Editing a minibinder against a bacterial YozE SAM-like protein

The target, a bacterial YozE SAM-like protein: MDEQEQKYIDGFNSGYLLAKHEPTLAAQITASPNDHNPFFSGLVNGKSEYEREVREWAKSFSRGAPAQDDRDINRDR

The starting binder: NDEKEKELFEKLMKIVIDKITKKITAKYKAKAKDPEERKRARKKVKLIIKIIKDIIENPFDDPEQLLNFLKALQ

The two are predicted to dock like this:
Amino acid sequence: MDEQEQKYIDGFNSGYLLAKHEPTLAAQITASPNDHNPFFSGLVNGKSEYEREVREWAKSFSRGAPAQDDRDINRDR
Amino acid sequence: NDEKEKELFEKLMKIVIDKITKKITAKYKAKAKDPEERKRARKKVKLIIKIIKDIIENPFDDPEQLLNFLKALQ
Repeated sequence: MDEQEQKYIDGFNSGYLLAKHEPTLAAQITASPNDHNPFFSGLVNGKSEYEREVREWAKSFSRGAPAQDDRDINRDR
Repeated sequence: NDEKEKELFEKLMKIVIDKITKKITAKYKAKAKDPEERKRARKKVKLIIKIIKDIIENPFDDPEQLLNFLKALQ
């Protein structure tokens, strides 16, 4: 694994955990785009992954909760 | 990168780290009302400081990014 790939992975893990525990700080750190720094790119993507997981969880909860009267929920996952 | 920009960059990083550390420590210290909460607060502060160190080991691209971040912390 080369140095840039390791930096991306480290950034990804850091961004995921930061978004989980300090979402405001994560947003502030990643507010400026920075595609040239692999750690920073990882940080952005890790944050995005946590946020995606939260949105997916919220969507599945909402779809299940109404029980549907079935508005043709898309429980197709 | 010349020595002047590197010195400014390091100075800004130190200011950012100090400000974040103070804010995070105060936040979790104020929340910790008993020994168990204090343990959890210490662990969370350690995690956040590790993340900040990882950012410092892989520096922002330039001082403007750090300056903008410092402004956002205020």

All structures and binding effects described here were predicted by computation, and none were measured.

The first mutant combined N58H, F69L and L73E, which were predicted to leave binding about the same. The binder's His58 kept the contact with target Phe39. Leu69 retained target Ile29 but lost Leu25 and Gln28, and Glu73 made no lasting contact. A new hydrogen bond from binder Tyr28 to the backbone of target His21 may have compensated. The starting design remained the incumbent, the best so far.

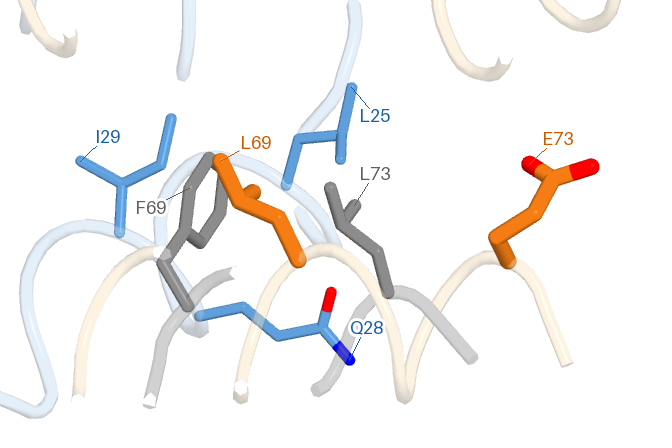
F69L and L73E, with old side chains gray, new ones orange, and target Leu25, Gln28 and Ile29 blue. Throughout, dashed lines are the polar contacts of just the one model drawn; some don't hold up in repeat predictions, and the text doesn't count them.

I48Q, N68G and F69M left a weaker predicted binder, which could not be placed reliably on the target. Binder Ile48 had rested against target Glu22, and Phe69 against target Leu25, Gln28 and Ile29. Disturbing either contact could have hurt, as could putting a flexible glycine in helix 3.

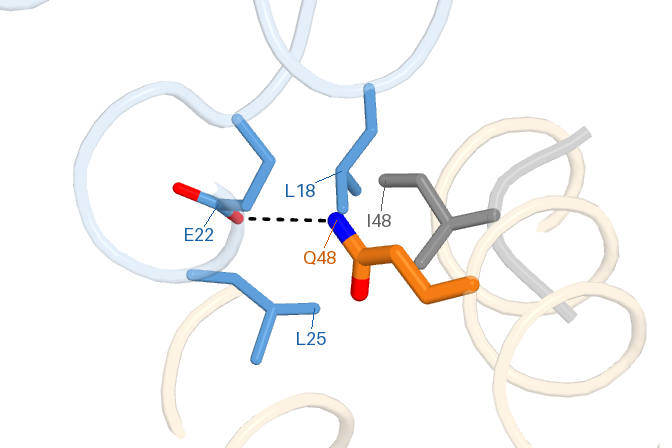
I48Q beside target Leu18, Glu22 and Leu25.

Once I55V and P59V were introduced, binding was expected to increase greatly. The binder's Val55 kept its hold on target Ile29, Phe39 and Leu43. Where Pro59 had offered a backbone hydrogen bond to target Asn37, Val59 made one to Asn34 and nestled against target Ile29, Phe39 and Phe40. Covering this hydrophobic patch plausibly helped, although the edits were not separated. This mutant became the incumbent.

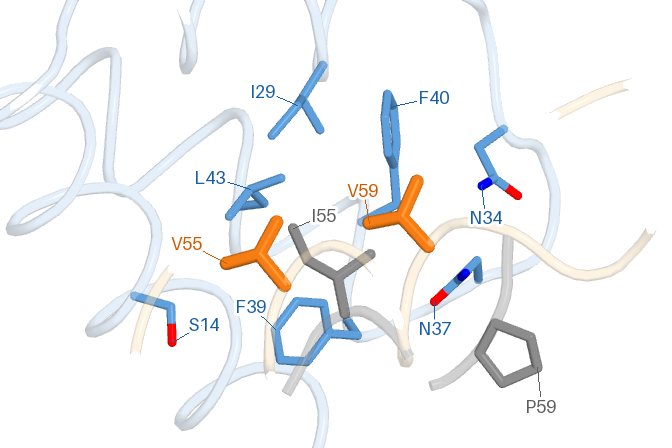
P59V and I55V among target Ile29, Asn34, Phe39, Phe40 and Leu43.

With I52A, V59L and F69L, the modelled binder held the target far less firmly. Binder Ile52 had touched target Leu18 and Leu25, whereas alanine only grazed Leu25. Leu59 lost target Ile29, and Leu69 lost target Leu25 and Gln28. Every replacement was nonpolar, which suggested that shape mattered as well as hydrophobicity.

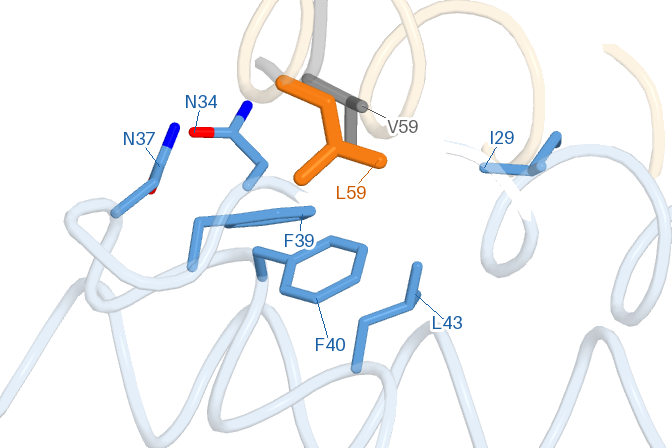
V59L beside target Ile29, Asn34, Phe39 and Phe40.

Y28D, I51D and V59P sharply reduced predicted binding, and no dependable complex emerged. The edits removed the binder tyrosine that hydrogen-bonded to target His21 and Glu22, put a charge where Ile51 had met target Ser14 and Leu17, and restored the proline. Asp28 may also have repelled target Glu22.

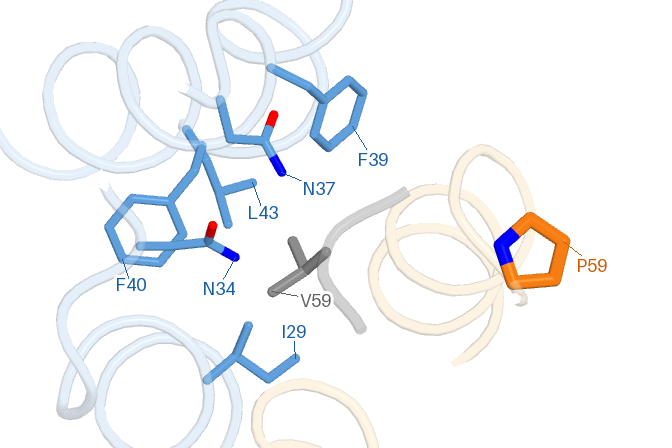
V59P laid onto the earlier design's pose, near target Ile29, Phe39 and Phe40.

I24L and L73E made for a weaker predicted binder. Leu24 still touched target Glu22, and Glu73 stayed peripheral, so the edited sites explained little. Elsewhere, binder Ile20 and Ile52 lost target Leu25, Val59 lost target Ile29, and binder Asp61 approached the similarly charged target Asp35.

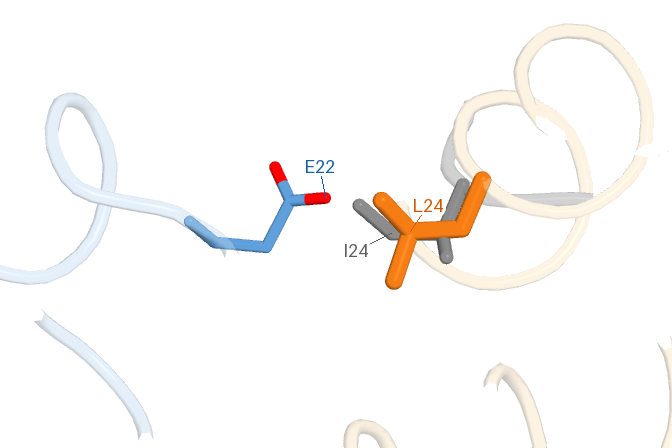
I24L beside target Glu22.

After I48L and V55M, binding was expected to fall far below the incumbent's. Leu48 kept target His21, while Met55 kept valine's partners and added target Leu18. The contacts did not explain the loss, though the long methionine may have fitted poorly.

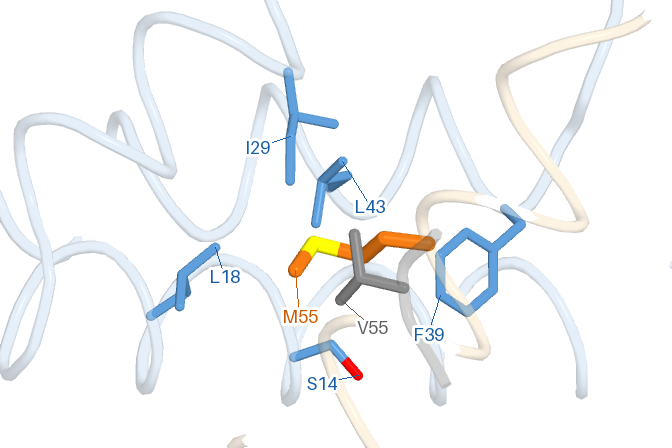
V55M among target Leu18, Ile29, Phe39 and Leu43.

With K27Y and V55L, the binder was predicted to hold less firmly. Tyr27 gave up lysine's salt bridge to target Glu22, and Leu55 no longer reached target Leu43. Leucine branches farther from the backbone than valine, so a poorer fit may have compounded the lost charge pair.

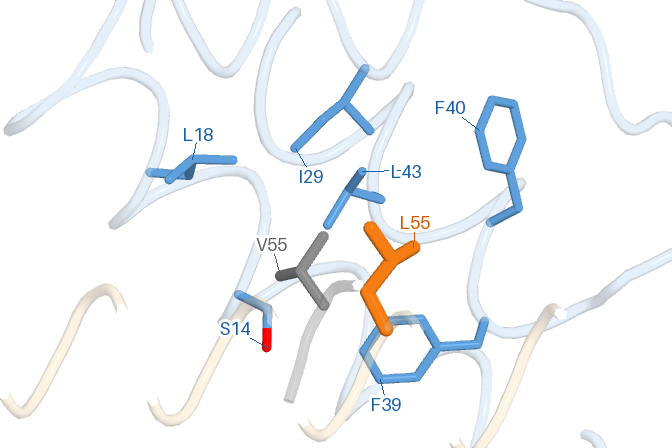
V55L among target Ile29, Phe39 and Leu43.

In this binder, I48K, V55R and L73K greatly reduced computed binding and left the bound arrangement uncertain. Each swapped a hydrophobic side chain for a positive one. Arg55 was a likely culprit, since burying a charge among target Ile29, Phe39 and Leu43 should be costly.

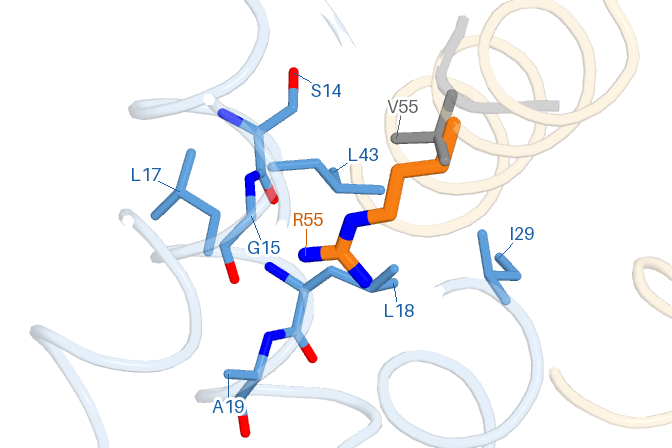
V55R laid onto the earlier design's pose, near target Leu18, Ile29 and Leu43.

Y28K, I48N and F69N left a much weaker predicted binder. Lys28 formed a salt bridge and Asn48 a hydrogen bond with target Glu22, but binder Lys27 lost its own bridge there. Asn69 traded the aromatic ring's packing for a hydrogen bond to target Ser32. Polar groups must shed water to pair up, and these pairs apparently did not repay the losses.

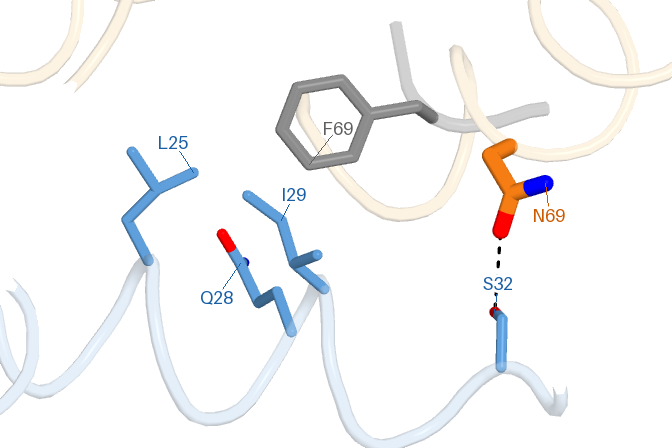
F69N beside target Leu25, Gln28, Ile29 and Ser32.

Once F9A, Y28L and I51T were made, binding was expected to decrease. Binder position 9 had no lasting target contact either way. Leu28 could not reproduce tyrosine's hydrogen bonds to target His21 and Glu22, and the smaller, more polar Thr51 kept target Ser14 but lost Leu17.

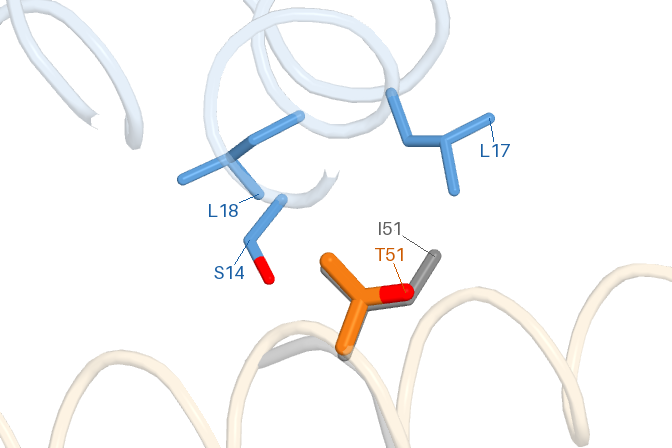
I51T beside target Ser14, Leu17 and Leu18.

With I48L, I52V and Q65D, the modelled binder held the target more firmly. The edited sites offered no clear reason: Leu48 kept target His21, Val52 kept target Leu25 but lost Leu18, and Asp65 sat near the negative target Asp35. A subtle resettling may have helped, as binder Ile56, Val59 and Phe60 gained packing against target Ile29, Asn34 and Ser32, respectively. All three edits passed into the new incumbent.

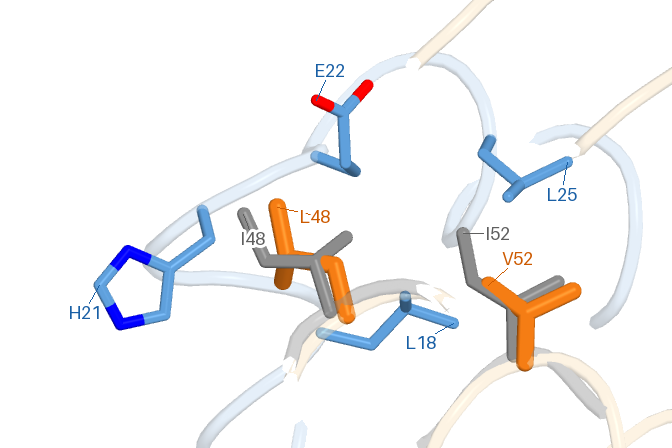
I52V and I48L beside target Leu18, His21, Glu22 and Leu25.

K27H and F69L reduced predicted binding. Histidine, shorter than lysine and mostly neutral, did not sustain the salt bridge to target Glu22. Leu69 kept target Gln28 and Ile29, but binder Val52 slipped from target Leu25, and Val59 from target Ile29 and Asn34.

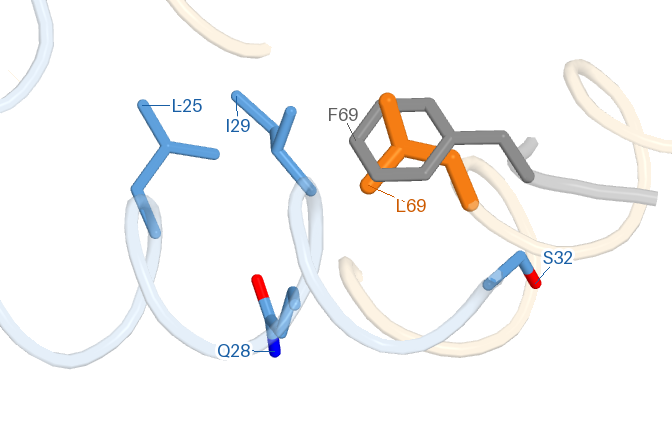
F69L near target Leu25, Gln28, Ile29 and Ser32.

K27L, V52Y and I56F produced a far weaker predicted binder. Tyr52 spread across target Leu18, Glu22 and Leu25, and Phe56 kept target Ile29. However, Leu27 could not form the salt bridge, and binder Ile24 also lost target Glu22. The added rings may have crowded the interface.

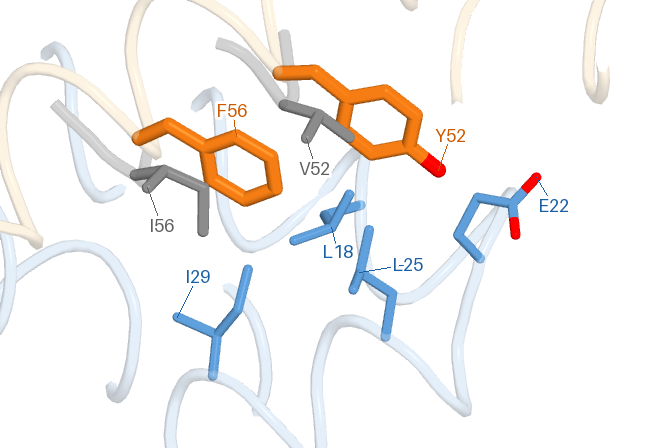
V52Y and I56F against target Leu18, Glu22, Leu25 and Ile29.

After L48F, V55A and V59F, binding was expected to drop steeply, and no trustworthy placement was found. The binder's two valines had shared target Ile29 and Phe39. Alanine may have left a cavity there, while either phenylalanine may have been too bulky for its site.

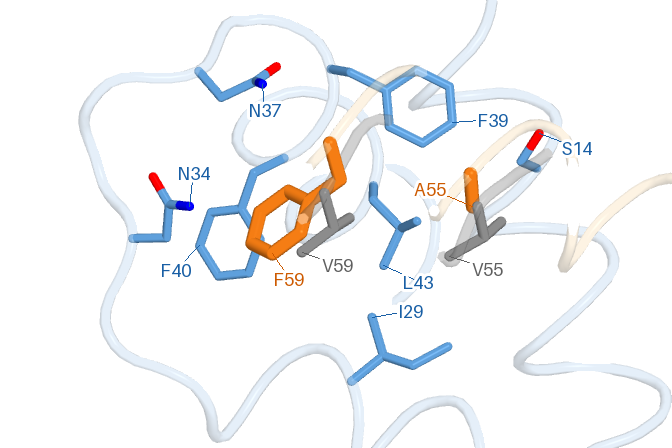
V59F and V55A among target Ile29, Phe39, Phe40 and Leu43.

With K44F, F69L and L73F, the binder was predicted to grip less firmly. Phe44 kept target His21, Leu69 kept target Gln28 and Ile29, and Phe73 settled against target Leu25. Yet binder Ile56, Val59 and Phe60 lost their recently gained contacts, perhaps outweighing the extra packing at the edge.

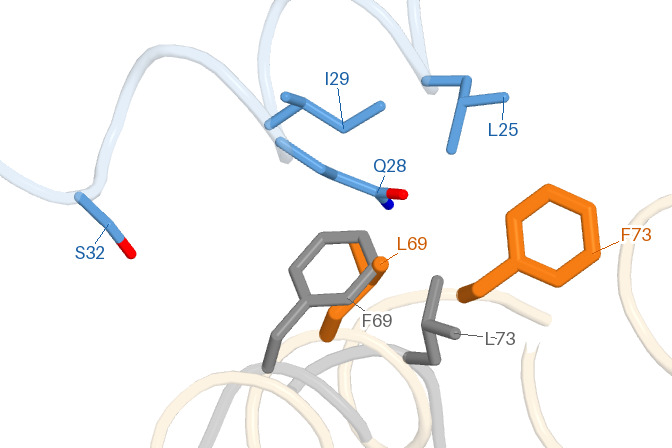
F69L and L73F beside target Leu25, Gln28 and Ile29.

V55Y and I56W greatly reduced computed binding, leaving no reliable picture of the complex. Both original binder residues had leaned on target Ile29, and there was probably too little room for adjacent large rings.

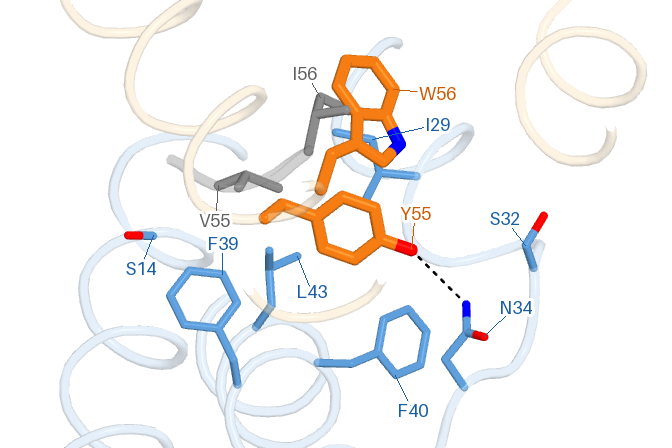
V55Y and I56W near target Ile29, Phe39, Phe40 and Leu43.

V55I, D61Q and D62Q left a stronger predicted binder, which became the incumbent. Ile55 added target Ser14 and Leu18 to valine's partners. In the binder's loop, Gln61 removed a negative charge near target Asp35, and Gln62 hydrogen-bonded to that aspartate. Fuller packing and reduced repulsion were both plausible causes, but the reverse edit at 55 had also accompanied a gain, so isoleucine could not be credited alone.

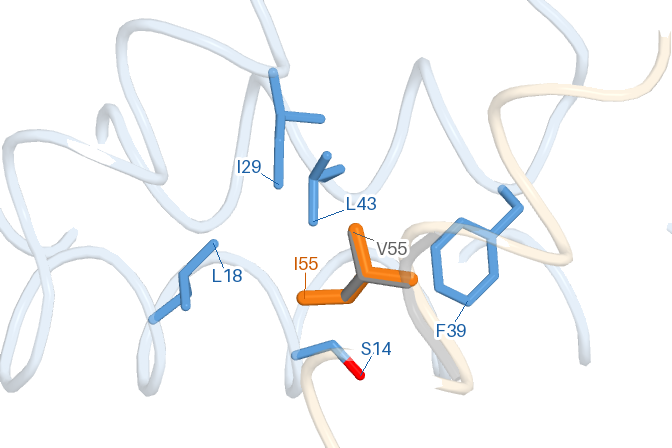
V55I among target Ser14, Leu18, Ile29, Phe39 and Leu43.

Once I24Y, K44Q and L73N were introduced, binding was expected to decrease sharply. Tyr24 added target Leu25, but Gln44 only brushed target His21, to which lysine had hydrogen-bonded, and Asn73 stayed marginal. Binder Tyr28 also lost its bond to the backbone of target His21, suggesting that this end of the interface had loosened.

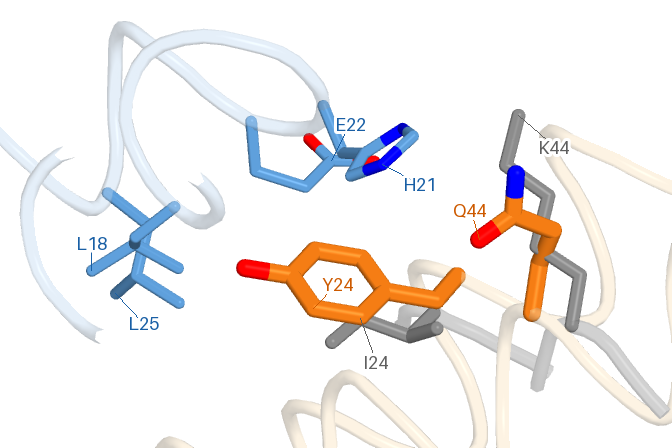
I24Y and K44Q beside target Leu18, His21, Glu22 and Leu25.

The best design overall carried I48L, I52V, P59V, D61Q, D62Q and Q65D, with position 55 back at isoleucine. It was predicted to bind far better than the starting design, through a confidently modelled interface.

Its sequence: NDEKEKELFEKLMKIVIDKITKKITAKYKAKAKDPEERKRARKKVKLLIKIVKDIIENVFQQPEDLLNFLKALQ

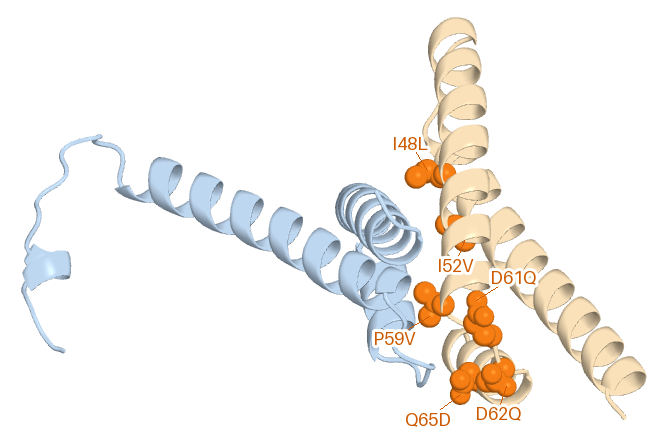
The final complex, with the target pale blue, the binder pale orange and side chains that differ from the start as orange spheres.

The predictions favored a binder whose helix 2 laid medium-sized hydrophobic side chains along the target's nonpolar surface. Binder positions 55 and 59 covered target Ile29, Phe39, Phe40 and Leu43, doing best with valine or isoleucine at 55 and valine at 59. Binder Leu48, Ile51, Val52 and Ile56 extended that face, with Phe60 and Phe69 alongside. At one end, the predictions favored keeping binder Ile24, Lys27, Tyr28 and Lys44 around target His21 and Glu22. At the other, they favored neutral glutamines at binder positions 61 and 62 near target Asp35, although binder Asp65 was tolerated.

They disfavored charges at binder positions 51 and 55, aromatic rings at 52, 55, 56 and 59, and loss of the Lys27 salt bridge or the Tyr28 hydrogen bonds. Because every mutant combined several edits, each of these preferences remained an inference.